Reading a Nanobody Interface on an ApaG Domain, One Swap at a Time

The target is an ApaG domain from a Verrucomicrobiales bacterium; the sequence shown may be one domain of a longer protein. The binder is a nanobody, a single antibody domain that usually reaches its target through three loops, CDR1, CDR2 and CDR3. Numbering runs sequentially along each chain, so the binder's numbers may differ from standard antibody schemes.

Target sequence: MPSLEAPADKPHPFVYFVTIKNNSDKTVKICGRKWVITGSNREKTIVEGDGVVGQFPKISVGDNFSYNSYHVVDSDCVVEGSFFGETDTGIPIFTRIPRFELNVPKWA

Starting binder sequence: EVQLVESGGGLVQAGGSLRLSCVASGITDGIYNMAWYRQPPGNERDWVATIQIFGTDYADSVKGRFTVSRDNAKNTLYLQMNSLEPEDTATYYCWDDYHQIWGQGTLVTVSS

The predicted pose of the binder on its target:
């Protein structure tokens, strides 16, 4: 959610909405996430953490888990995300979401 | 650095109510995606409730009795606990999902 009134050099929180759908043949547990944020200067920032929104969802076959969160950025950037976890037998899993852009409102 | 400090725990009789607070310090952006966990004596830490930018969610065992809320003017997360049961006895912790930090915990004891 861009701010029309924020100065260009101030951090901007952008809210994102994610649905993680289990299209596999096993129940999966989401253990964490990793975000790669690439700024306009091509520098990368890694943001990673355990769980999602304070939870470790177990998603049955064909079910999903939806949540919202945010990234705080101070310049235009491209965001790529991934989730990691395991099946109910402990086999590691990994999934990606399509990249998206965050554009900081400009003035002056 | 970000720090979380819980308070409001204590001894309460079954059927009673308590309101827990979790004050965040060192925050410049507000508190948004936060959670409450609890650790009963001798057990693992269990998820209790989550508050997101949009929406809340609760463990089945507390749904209808507990309400999570936040006040970003005070950088404070709350847990209103009603109709307390002895099984609610635990140390309650707040969690800031963005900053990946725990509070120190506040003990709630529910007597029968």
């Amino acid at each position: 959610m861009p701010s029309l009134e924020a100065p260009a050099d101030k951090p901007h929180p952008f809210v994102y909405f994610v649905t993680i759908k289990n299209n596999s043949d096993k129940t999966v547990k989401i253990c964490g996430r990793k975000w790669v944020i690439t700024g306009s200067n091509r520098e990368k920032t890694i943001v990673e953490g355990d769980g999602v929104v304070g939870q470790f969802p177990k998603i049955s076959v064909g079910d999903n888990f939806s949540y919202n969160s945010y990234h705080v950025v101070d310049s235009d950037c491209v965001v790529e995300g991934s989730f990691f976890g395991e099946t109910d037998t402990g086999i590691p899993i990994f999934t990606r979401i399509p990249r998206f852009e965050l554009n900081v409102p400009k003035w002056a | 650095e970000v720090q979380l400090v819980e308070s409001g725990g204590g001894l309460v009789q079954a059927g009673g109510s308590l309101r827990l607070s979790c004050v965040a310090s060192g925050i410049t952006d507000g508190i948004y995606n936060m959670a409450w966990y609890r650790q009963p004596p001798g057990n693992e830490r269990d998820w209790v409730a989550t508050i997101q930018i949009f929406g809340t969610d609760y463990a089945d065992s507390v749904k209808g009795r507990f309400t999570v809320s936040r006040d970003n003017a005070k950088n404070t997360l709350y847990l209103q606990m009603n109709s307390l049961e002895p099984e609610d006895t635990a140390t309650y912790y707040c969690w800031d999902d963005y900053h990946q930090i725990w509070g120190q915990g506040t003990l709630v004891t529910v007597s029968s």

In the starting model, the nanobody covers a patch built mostly from target strands. Val15, Phe17, Tyr70 and Val53 give it a greasy character, Asn68 and Ser69 offer polar groups, and Arg33 supplies a positive charge. CDR1 and CDR2 lie over Val15, Phe17 and the stretch from Tyr67 to Tyr70, while CDR3 reaches Arg33, Gly49, Asp50 and Tyr70. Both the structures and the effects on binding come from a structure prediction model that scores its own interfaces; nothing here is measured. Each variant is compared with the best design so far, which at first is the starting design.

1. Two CDR3 residues change together: serine in place of Asp97 and threonine in place of Gln100. Asp97 forms a salt bridge with the target's Arg33, hydrogen-bonds to the backbone of Val53 and Gly54, and packs against Val53. Gln100 packs against Gly49 and hydrogen-bonds to the backbone of Asp50. Does this pair of swaps do anything to binding at all?
Result: Yes, it is predicted to weaken it, by a large margin, so the starting design stays the best. Neither new residue is placed with confidence. Serine has no charge to pair with Arg33, which probably hurts, but the pair cannot show how much each swap contributes.

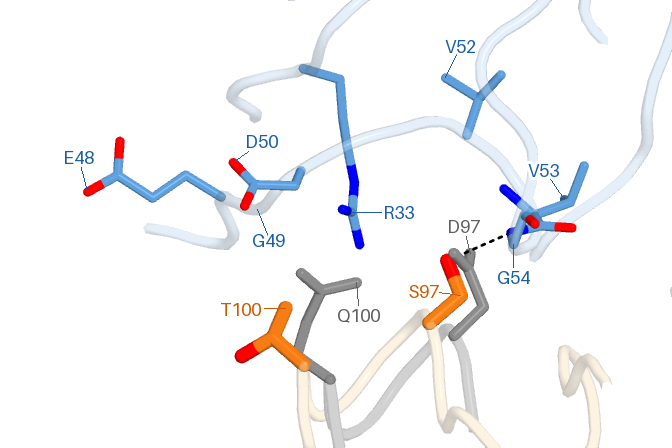
Close-up of serine in place of Asp97 and threonine in place of Gln100, near target residues Arg33, Asp50, Val53 and Gly54, with the old side chains gray, the new ones orange and the target's residues blue. Dashes in these pictures mark polar contacts in a single prediction; the description keeps to bonds found in a majority of the models.

2. Suppose a variant with isoleucine in place of Gly30, in CDR1, is up for ordering. Gly30 sits at the edge of the interface, only just within reach of the target's Tyr70. Would the variant bind better or worse than the best design so far?
Result: Neither; predicted binding is about the same, and the best design is unchanged. Ile30 makes no more of Tyr70 than glycine did. The added greasy bulk probably finds too little target surface to matter.

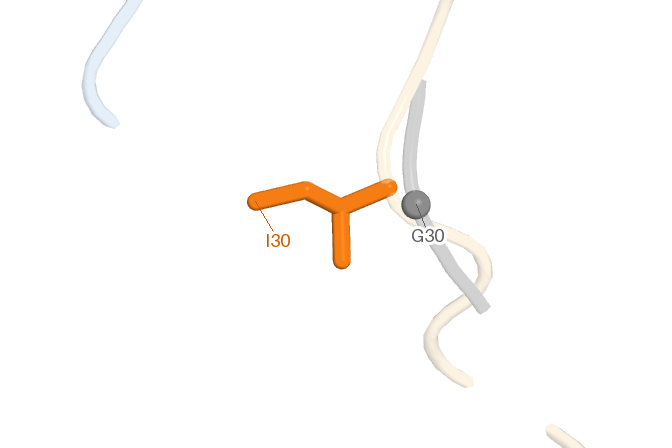
Close-up of isoleucine in place of Gly30, with no target residue close enough to be drawn.

3. Asn33, in CDR1, hydrogen-bonds through its side chain to the backbone of the target's Asn68 and to Ser69, and packs against Val53 and Ser69. With tyrosine in place of Asn33, should we expect binding to stay intact, or to change?
Result: Change, for the worse; the predicted drop is large and the swap is not kept. The model gives no trustworthy placement for Tyr33. Tyrosine is much larger than asparagine, so it may not fit where Asn33 sat.

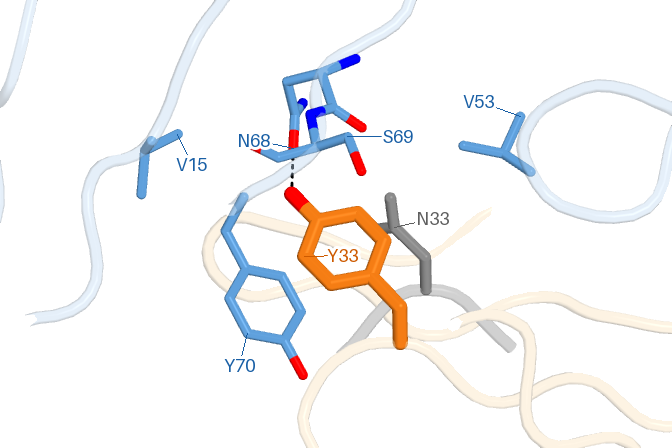
Close-up of tyrosine in place of Asn33, near target residues Val53, Asn68, Ser69 and Tyr70.

4. The same position is tried with phenylalanine in place of Asn33, setting aside the same hydrogen bonds to Asn68 and Ser69. Does this make the nanobody a better binder?
Result: No, a much worse one by prediction, and the best design stands. The position of Phe33 is again uncertain. Phenylalanine is bulky and its side chain cannot hydrogen-bond as asparagine's does, which likely leaves the polar groups of Asn68 and Ser69 unsatisfied.

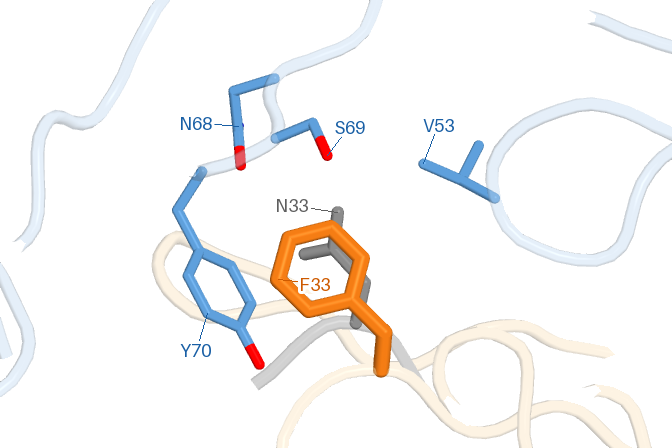
Close-up of phenylalanine in place of Asn33, near target residues Val53, Asn68, Ser69 and Tyr70.

5. A gentler swap puts glutamine in place of Asn33. It keeps the amide group that lets Asn33 bond to Asn68 and Ser69, but on a longer side chain. Does it do anything to binding?
Result: Yes, it is expected to weaken it, plainly though less drastically than the aromatic swaps, and it is not carried forward. Gln33 has no reliable pose. The right chemistry at the wrong length seems not to be enough.

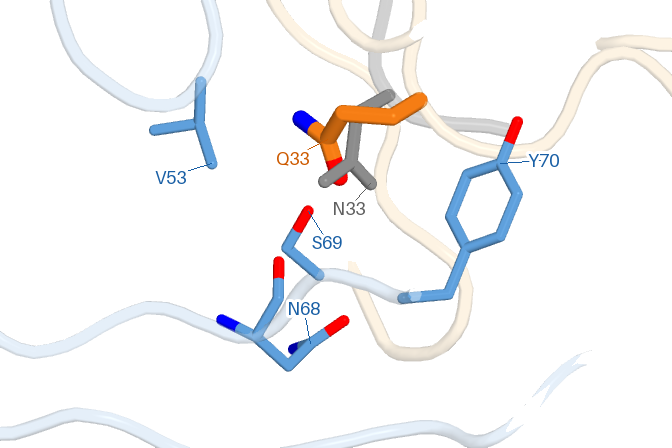
Close-up of glutamine in place of Asn33, near target residues Val53, Asn68, Ser69 and Tyr70.

6. Now the reverse change in CDR3: asparagine in place of Gln100, the residue that packs against Gly49 and hydrogen-bonds to the backbone of Asp50. If this variant were a candidate for ordering, would it bind better or worse than the best design so far?
Result: Worse; predicted binding drops, and the best design is retained. Asn100 is not confidently placed. It carries the same amide on a shorter side chain, so it may fail to reach Asp50 as glutamine does.

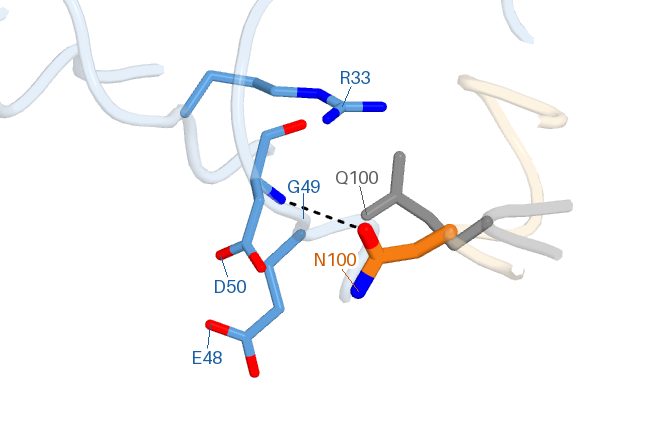
Close-up of asparagine in place of Gln100, near target residues Arg33, Glu48, Gly49 and Asp50.

7. Gln52, in CDR2, packs against the target's Val53, Tyr67 and Asn68, and its side chain hydrogen-bonds to both the backbone and the side chain of Asn68. With histidine in place of Gln52, should binding hold, or change?
Result: Change, for the worse, with a large predicted loss; Gln52 stays. The model is unsure where His52 goes. Histidine is polar too, but its rigid ring is a poor stand-in for a flexible amide, which may cost the paired bonds to Asn68.

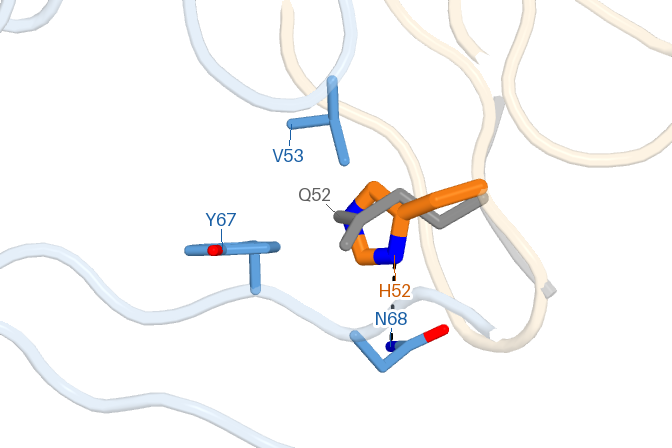
Close-up of histidine in place of Gln52, near target residues Val53, Tyr67 and Asn68.

8. Two neighbors on the target's Asn68 change at once: valine in place of Asn33 and serine in place of Gln52. Both old residues hydrogen-bond to Asn68 and pack against Val53; Asn33 also bonds to Ser69. Does the double swap make a better binder?
Result: No, a far worse one in the model, so neither swap is adopted. Neither residue settles into a confident pose. Valine's side chain cannot hydrogen-bond and serine's is much shorter than glutamine's, so the hold on Asn68 is probably weakened, though the two effects cannot be separated.

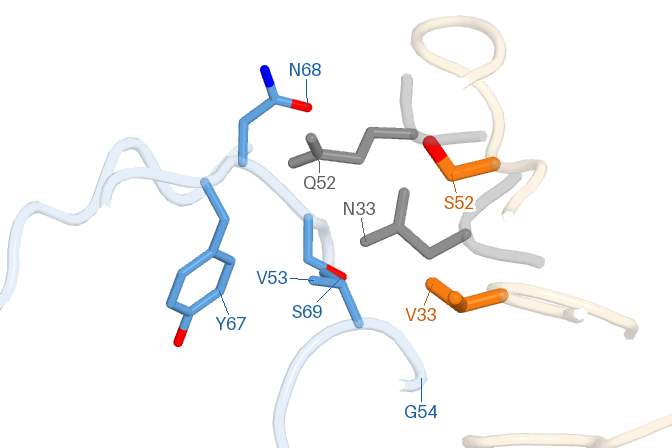
Close-up of valine in place of Asn33 and serine in place of Gln52, near target residues Val53, Tyr67, Asn68 and Ser69.

9. Phe54, in CDR2, packs against the target's Val15, Phe17 and Asn68, while its backbone hydrogen-bonds to Asn68. Does leucine in place of Phe54 do anything to binding?
Result: Yes, it is predicted to weaken it, and phenylalanine remains. Leu54 keeps Phe17 and the backbone bond but loses its packing on Val15 and Asn68; nearby, the binder's Ile53 no longer packs against Ser69. Leucine is greasy but smaller and not aromatic, so it likely covers less of the patch.

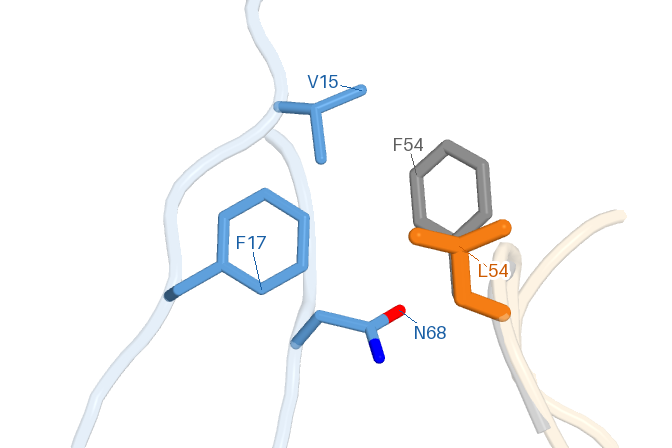
Close-up of leucine in place of Phe54, near target residues Val15, Phe17 and Asn68.

10. A variant with serine in place of Phe54 puts a small polar residue where the ring meets Val15, Phe17 and Asn68. As a candidate for ordering, is it better or worse than the best design so far?
Result: Worse; predicted binding falls by a large margin, and the best design is unchanged. Ser54 has no dependable placement. It is too small and polar to replace the ring's greasy contact, which is the likely reason.

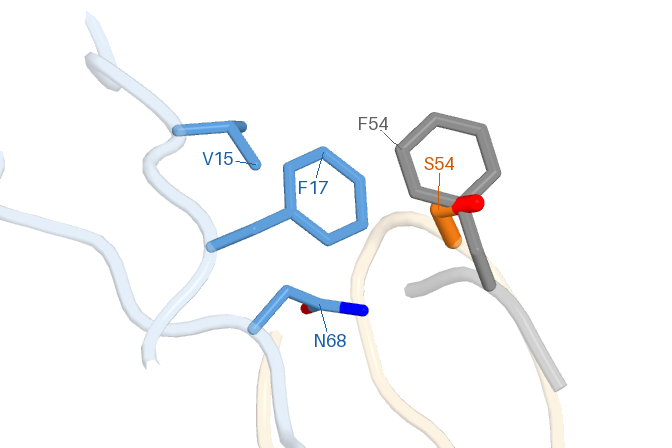
Close-up of serine in place of Phe54, near target residues Val15, Phe17 and Asn68.

11. Two CDR1 residues change together: tyrosine in place of Asp29, which is only marginally near the target's Val72, and tryptophan in place of Tyr32, which packs against Tyr70. Should binding stay intact, or change?
Result: Change, for the better; predicted binding improves, and this variant becomes the best design so far. Tyr29 now packs against Pro13, Tyr70 and Val72, and Trp32 against Leu4 and Tyr70. The binder's Tyr98 also gains packing on Val72 and a hydrogen bond to its backbone. Larger aromatic surface probably suits this greasy edge, but the credit cannot be divided between the swaps.

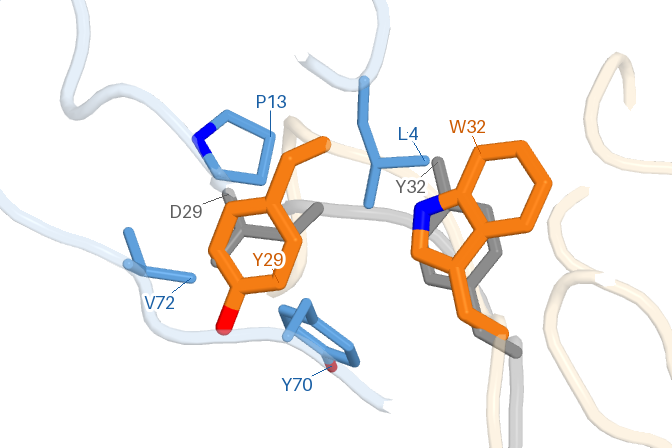
Close-up of tyrosine in place of Asp29 and tryptophan in place of Tyr32, near target residues Leu4, Pro13, Tyr70 and Val72.

12. In the new best design, Phe54 packs against Phe17 and Asn68 and keeps its backbone hydrogen bond to Asn68. Does histidine in place of Phe54 make a better binder?
Result: No, a much worse one by prediction, so it is dropped. His54 still packs against Phe17 and keeps the backbone bond, losing only the packing on Asn68. That small change hardly explains so large a drop; histidine's greater polarity beside Phe17 may contribute.

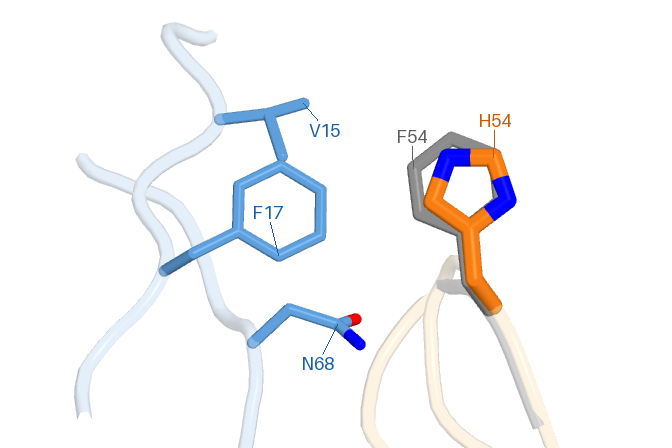
Close-up of histidine in place of Phe54, near target residues Val15, Phe17 and Asn68.

13. Next, tyrosine in place of Trp32, undoing one earlier swap, is paired with leucine in place of Phe54. Trp32 packs against Leu4 and Tyr70, Phe54 against Phe17 and Asn68. Does the pair do anything to binding?
Result: Yes, it is predicted to weaken it greatly, and both old residues stay. Tyr32 loses Leu4, and Leu54 loses its packing on Asn68 while keeping Phe17 and the backbone bond. Both new side chains are smaller, so lost contact area is a fair guess. Leucine alone was unfavorable in the earlier design, but the shares here remain unknown.

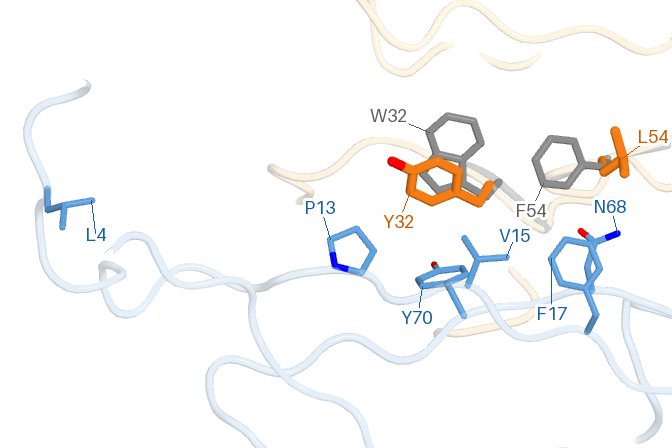
Close-up of tyrosine in place of Trp32 and leucine in place of Phe54, near target residues Leu4, Phe17, Asn68 and Tyr70.

14. Asp57, at the far end of CDR2, barely meets the target's Gln55. If a variant with arginine in place of Asp57 were up for ordering, would it bind better or worse than the best design so far?
Result: Neither; it is predicted to bind about the same, and Asp57 is kept. The longer Arg57 packs against Phe65 and hydrogen-bonds to the backbone of Ser66, but the binder's Gln52 loses its bond to the side chain of Asn68. The gain and the loss may roughly cancel.

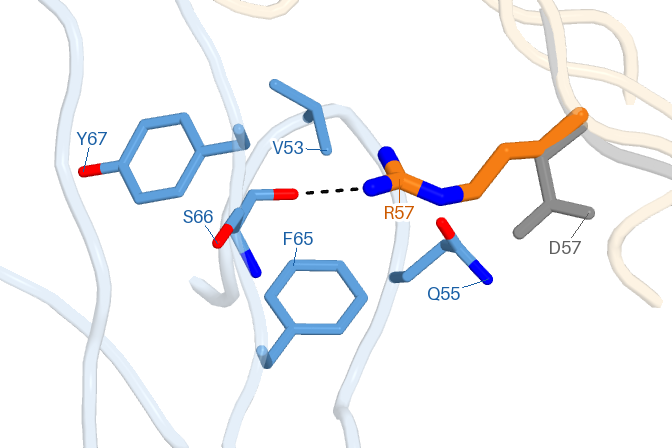
Close-up of arginine in place of Asp57, near target residues Gln55, Phe65, Ser66 and Tyr67.

15. Asparagine in place of Phe54 again exchanges the ring on Phe17 and Asn68 for a polar side chain. Should binding hold, or change?
Result: Change, for the worse, with a large predicted loss; the best design stands. Asn54 is not placed with any confidence. An amide is a poor match for greasy Phe17, which probably accounts for part of the drop.

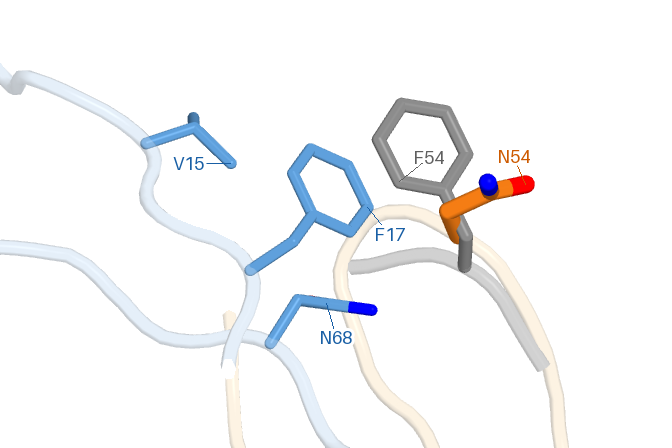
Close-up of asparagine in place of Phe54, near target residues Val15, Phe17 and Asn68.

16. Trp95, at the start of CDR3, makes only marginal contact with the target's Gly54. Does leucine in place of Trp95 make a better binder?
Result: Yes, by prediction it does, and this variant becomes the best design so far. Leu95 touches Gly54 no more than tryptophan did, so the contacts do not explain the gain.

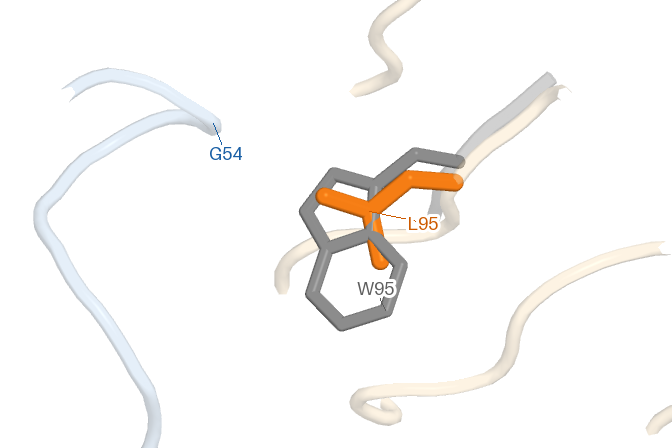
Close-up of leucine in place of Trp95, near target residue Gly54.

17. Asn33 returns with arginine in its place. In the current best design, Asn33 still hydrogen-bonds to the backbone of Asn68 and to Ser69, and packs against Ser69. Does the swap do anything to binding?
Result: Yes, it is predicted to weaken it severely, and asparagine stays. The new side chain has no trustworthy pose. Arginine is far longer and carries a charge, so it probably cannot take over asparagine's compact role.

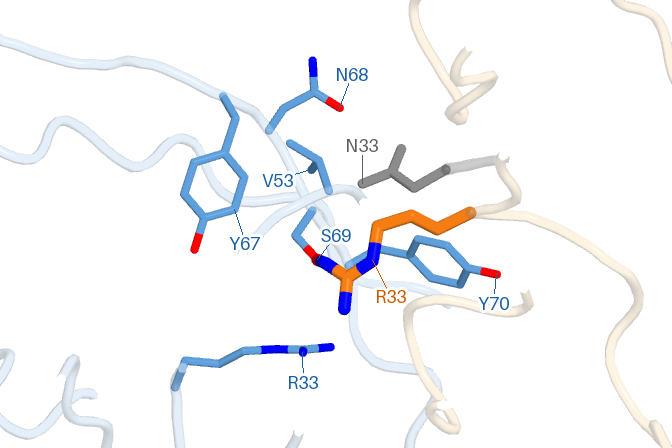
Close-up of arginine in place of Asn33, near target residues Val53, Asn68, Ser69 and Tyr70.

18. Tyr98, in CDR3, packs against the target's Tyr70 and hydrogen-bonds to the backbone of Val72. A variant with phenylalanine in place of Tyr98 removes only the hydroxyl group. Would it be a better or a worse choice to order than the best design so far?
Result: Better; predicted binding improves, and the variant becomes the best design so far. Phe98 gives up the hydrogen bond but packs against both Tyr70 and Val72. Elsewhere in the binder, Tyr29 gains packing on Ala6, Ala35 gains packing on Gly54, and Thr50 gains a hydrogen bond to Gln55. A less polar ring may simply suit this greasy spot better.

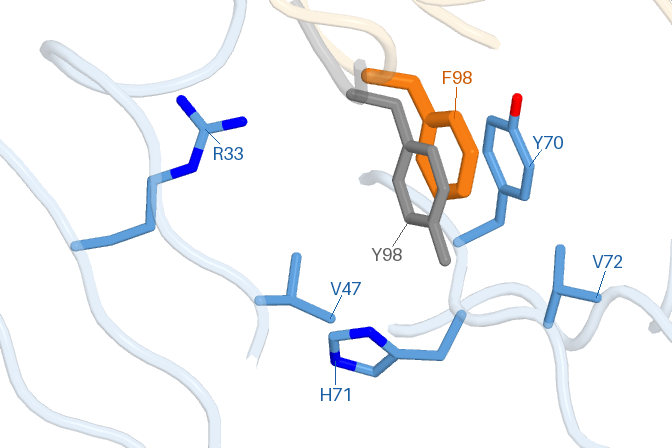
Close-up of phenylalanine in place of Tyr98, near target residues Arg33, Tyr70, His71 and Val72.

19. Asp97 is tested alone, with glutamine in its place. Asp97 holds Arg33 by a salt bridge and a backbone hydrogen bond, bonds to the backbone of Val53 and Gly54, and packs against both. Should binding stay intact, or change?
Result: Change, for the worse, and by a large predicted margin; Asp97 is kept. Gln97 is not confidently positioned. Glutamine is polar but uncharged, so it cannot form the salt bridge with Arg33, a likely reason for the loss.

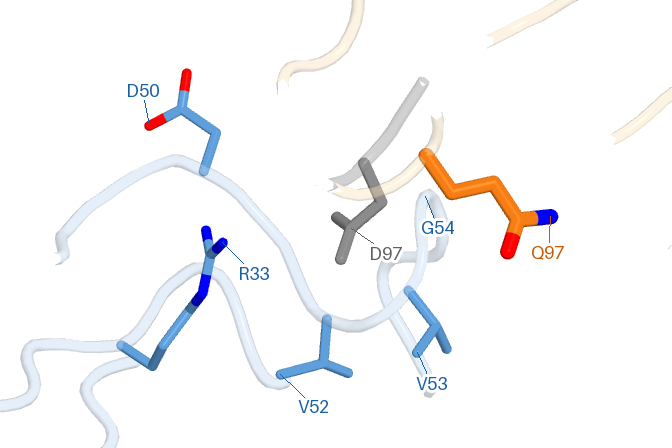
Close-up of glutamine in place of Asp97, near target residues Arg33, Asp50, Val53 and Gly54.

The overall best design is the variant from paragraph 18. It carries Tyr29, Trp32, Leu95 and Phe98, and its predicted binding is far better than that of the starting design.

Final binder sequence: EVQLVESGGGLVQAGGSLRLSCVASGITYGIWNMAWYRQPPGNERDWVATIQIFGTDYADSVKGRFTVSRDNAKNTLYLQMNSLEPEDTATYYCLDDFHQIWGQGTLVTVSS

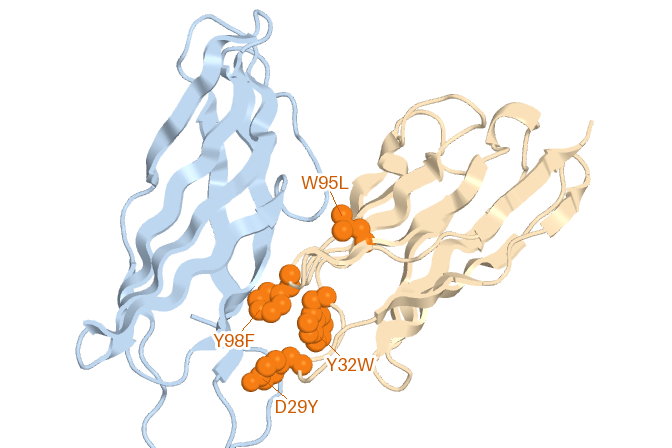
The whole final complex, with the target pale blue, the binder pale orange, and the side chains that differ from the start shown as orange spheres.

What does this target want from a binder? The predictions favor a polar center flanked by greasy contacts. At the center, Asn33 and Gln52 hold the target's Asn68, and Asn33 also holds Ser69. Every replacement tried at Asn33 is unfavorable, even glutamine, so a compact amide looks best there; Gln52 likewise calls for its own flexible amide. In CDR3, position 97 needs a negative charge to meet Arg33, and position 100 favors glutamine's full length to reach Asp50.

Around that center, position 54 wants phenylalanine against Phe17: leucine is a poorer substitute, and serine, asparagine and histidine are much poorer. Aromatic residues at 29, 32 and 98 suit the edge formed by Leu4, Pro13, Tyr70 and Val72, although 29 and 32 improved only as a pair. Leucine at 95 is favored for reasons the contacts do not show. Positions 30 and 57 appear tolerant of the one swap tried at each. Above all, the predictions advise against disturbing the residues that hold Asn68 and Arg33, and against placing polar side chains over Phe17.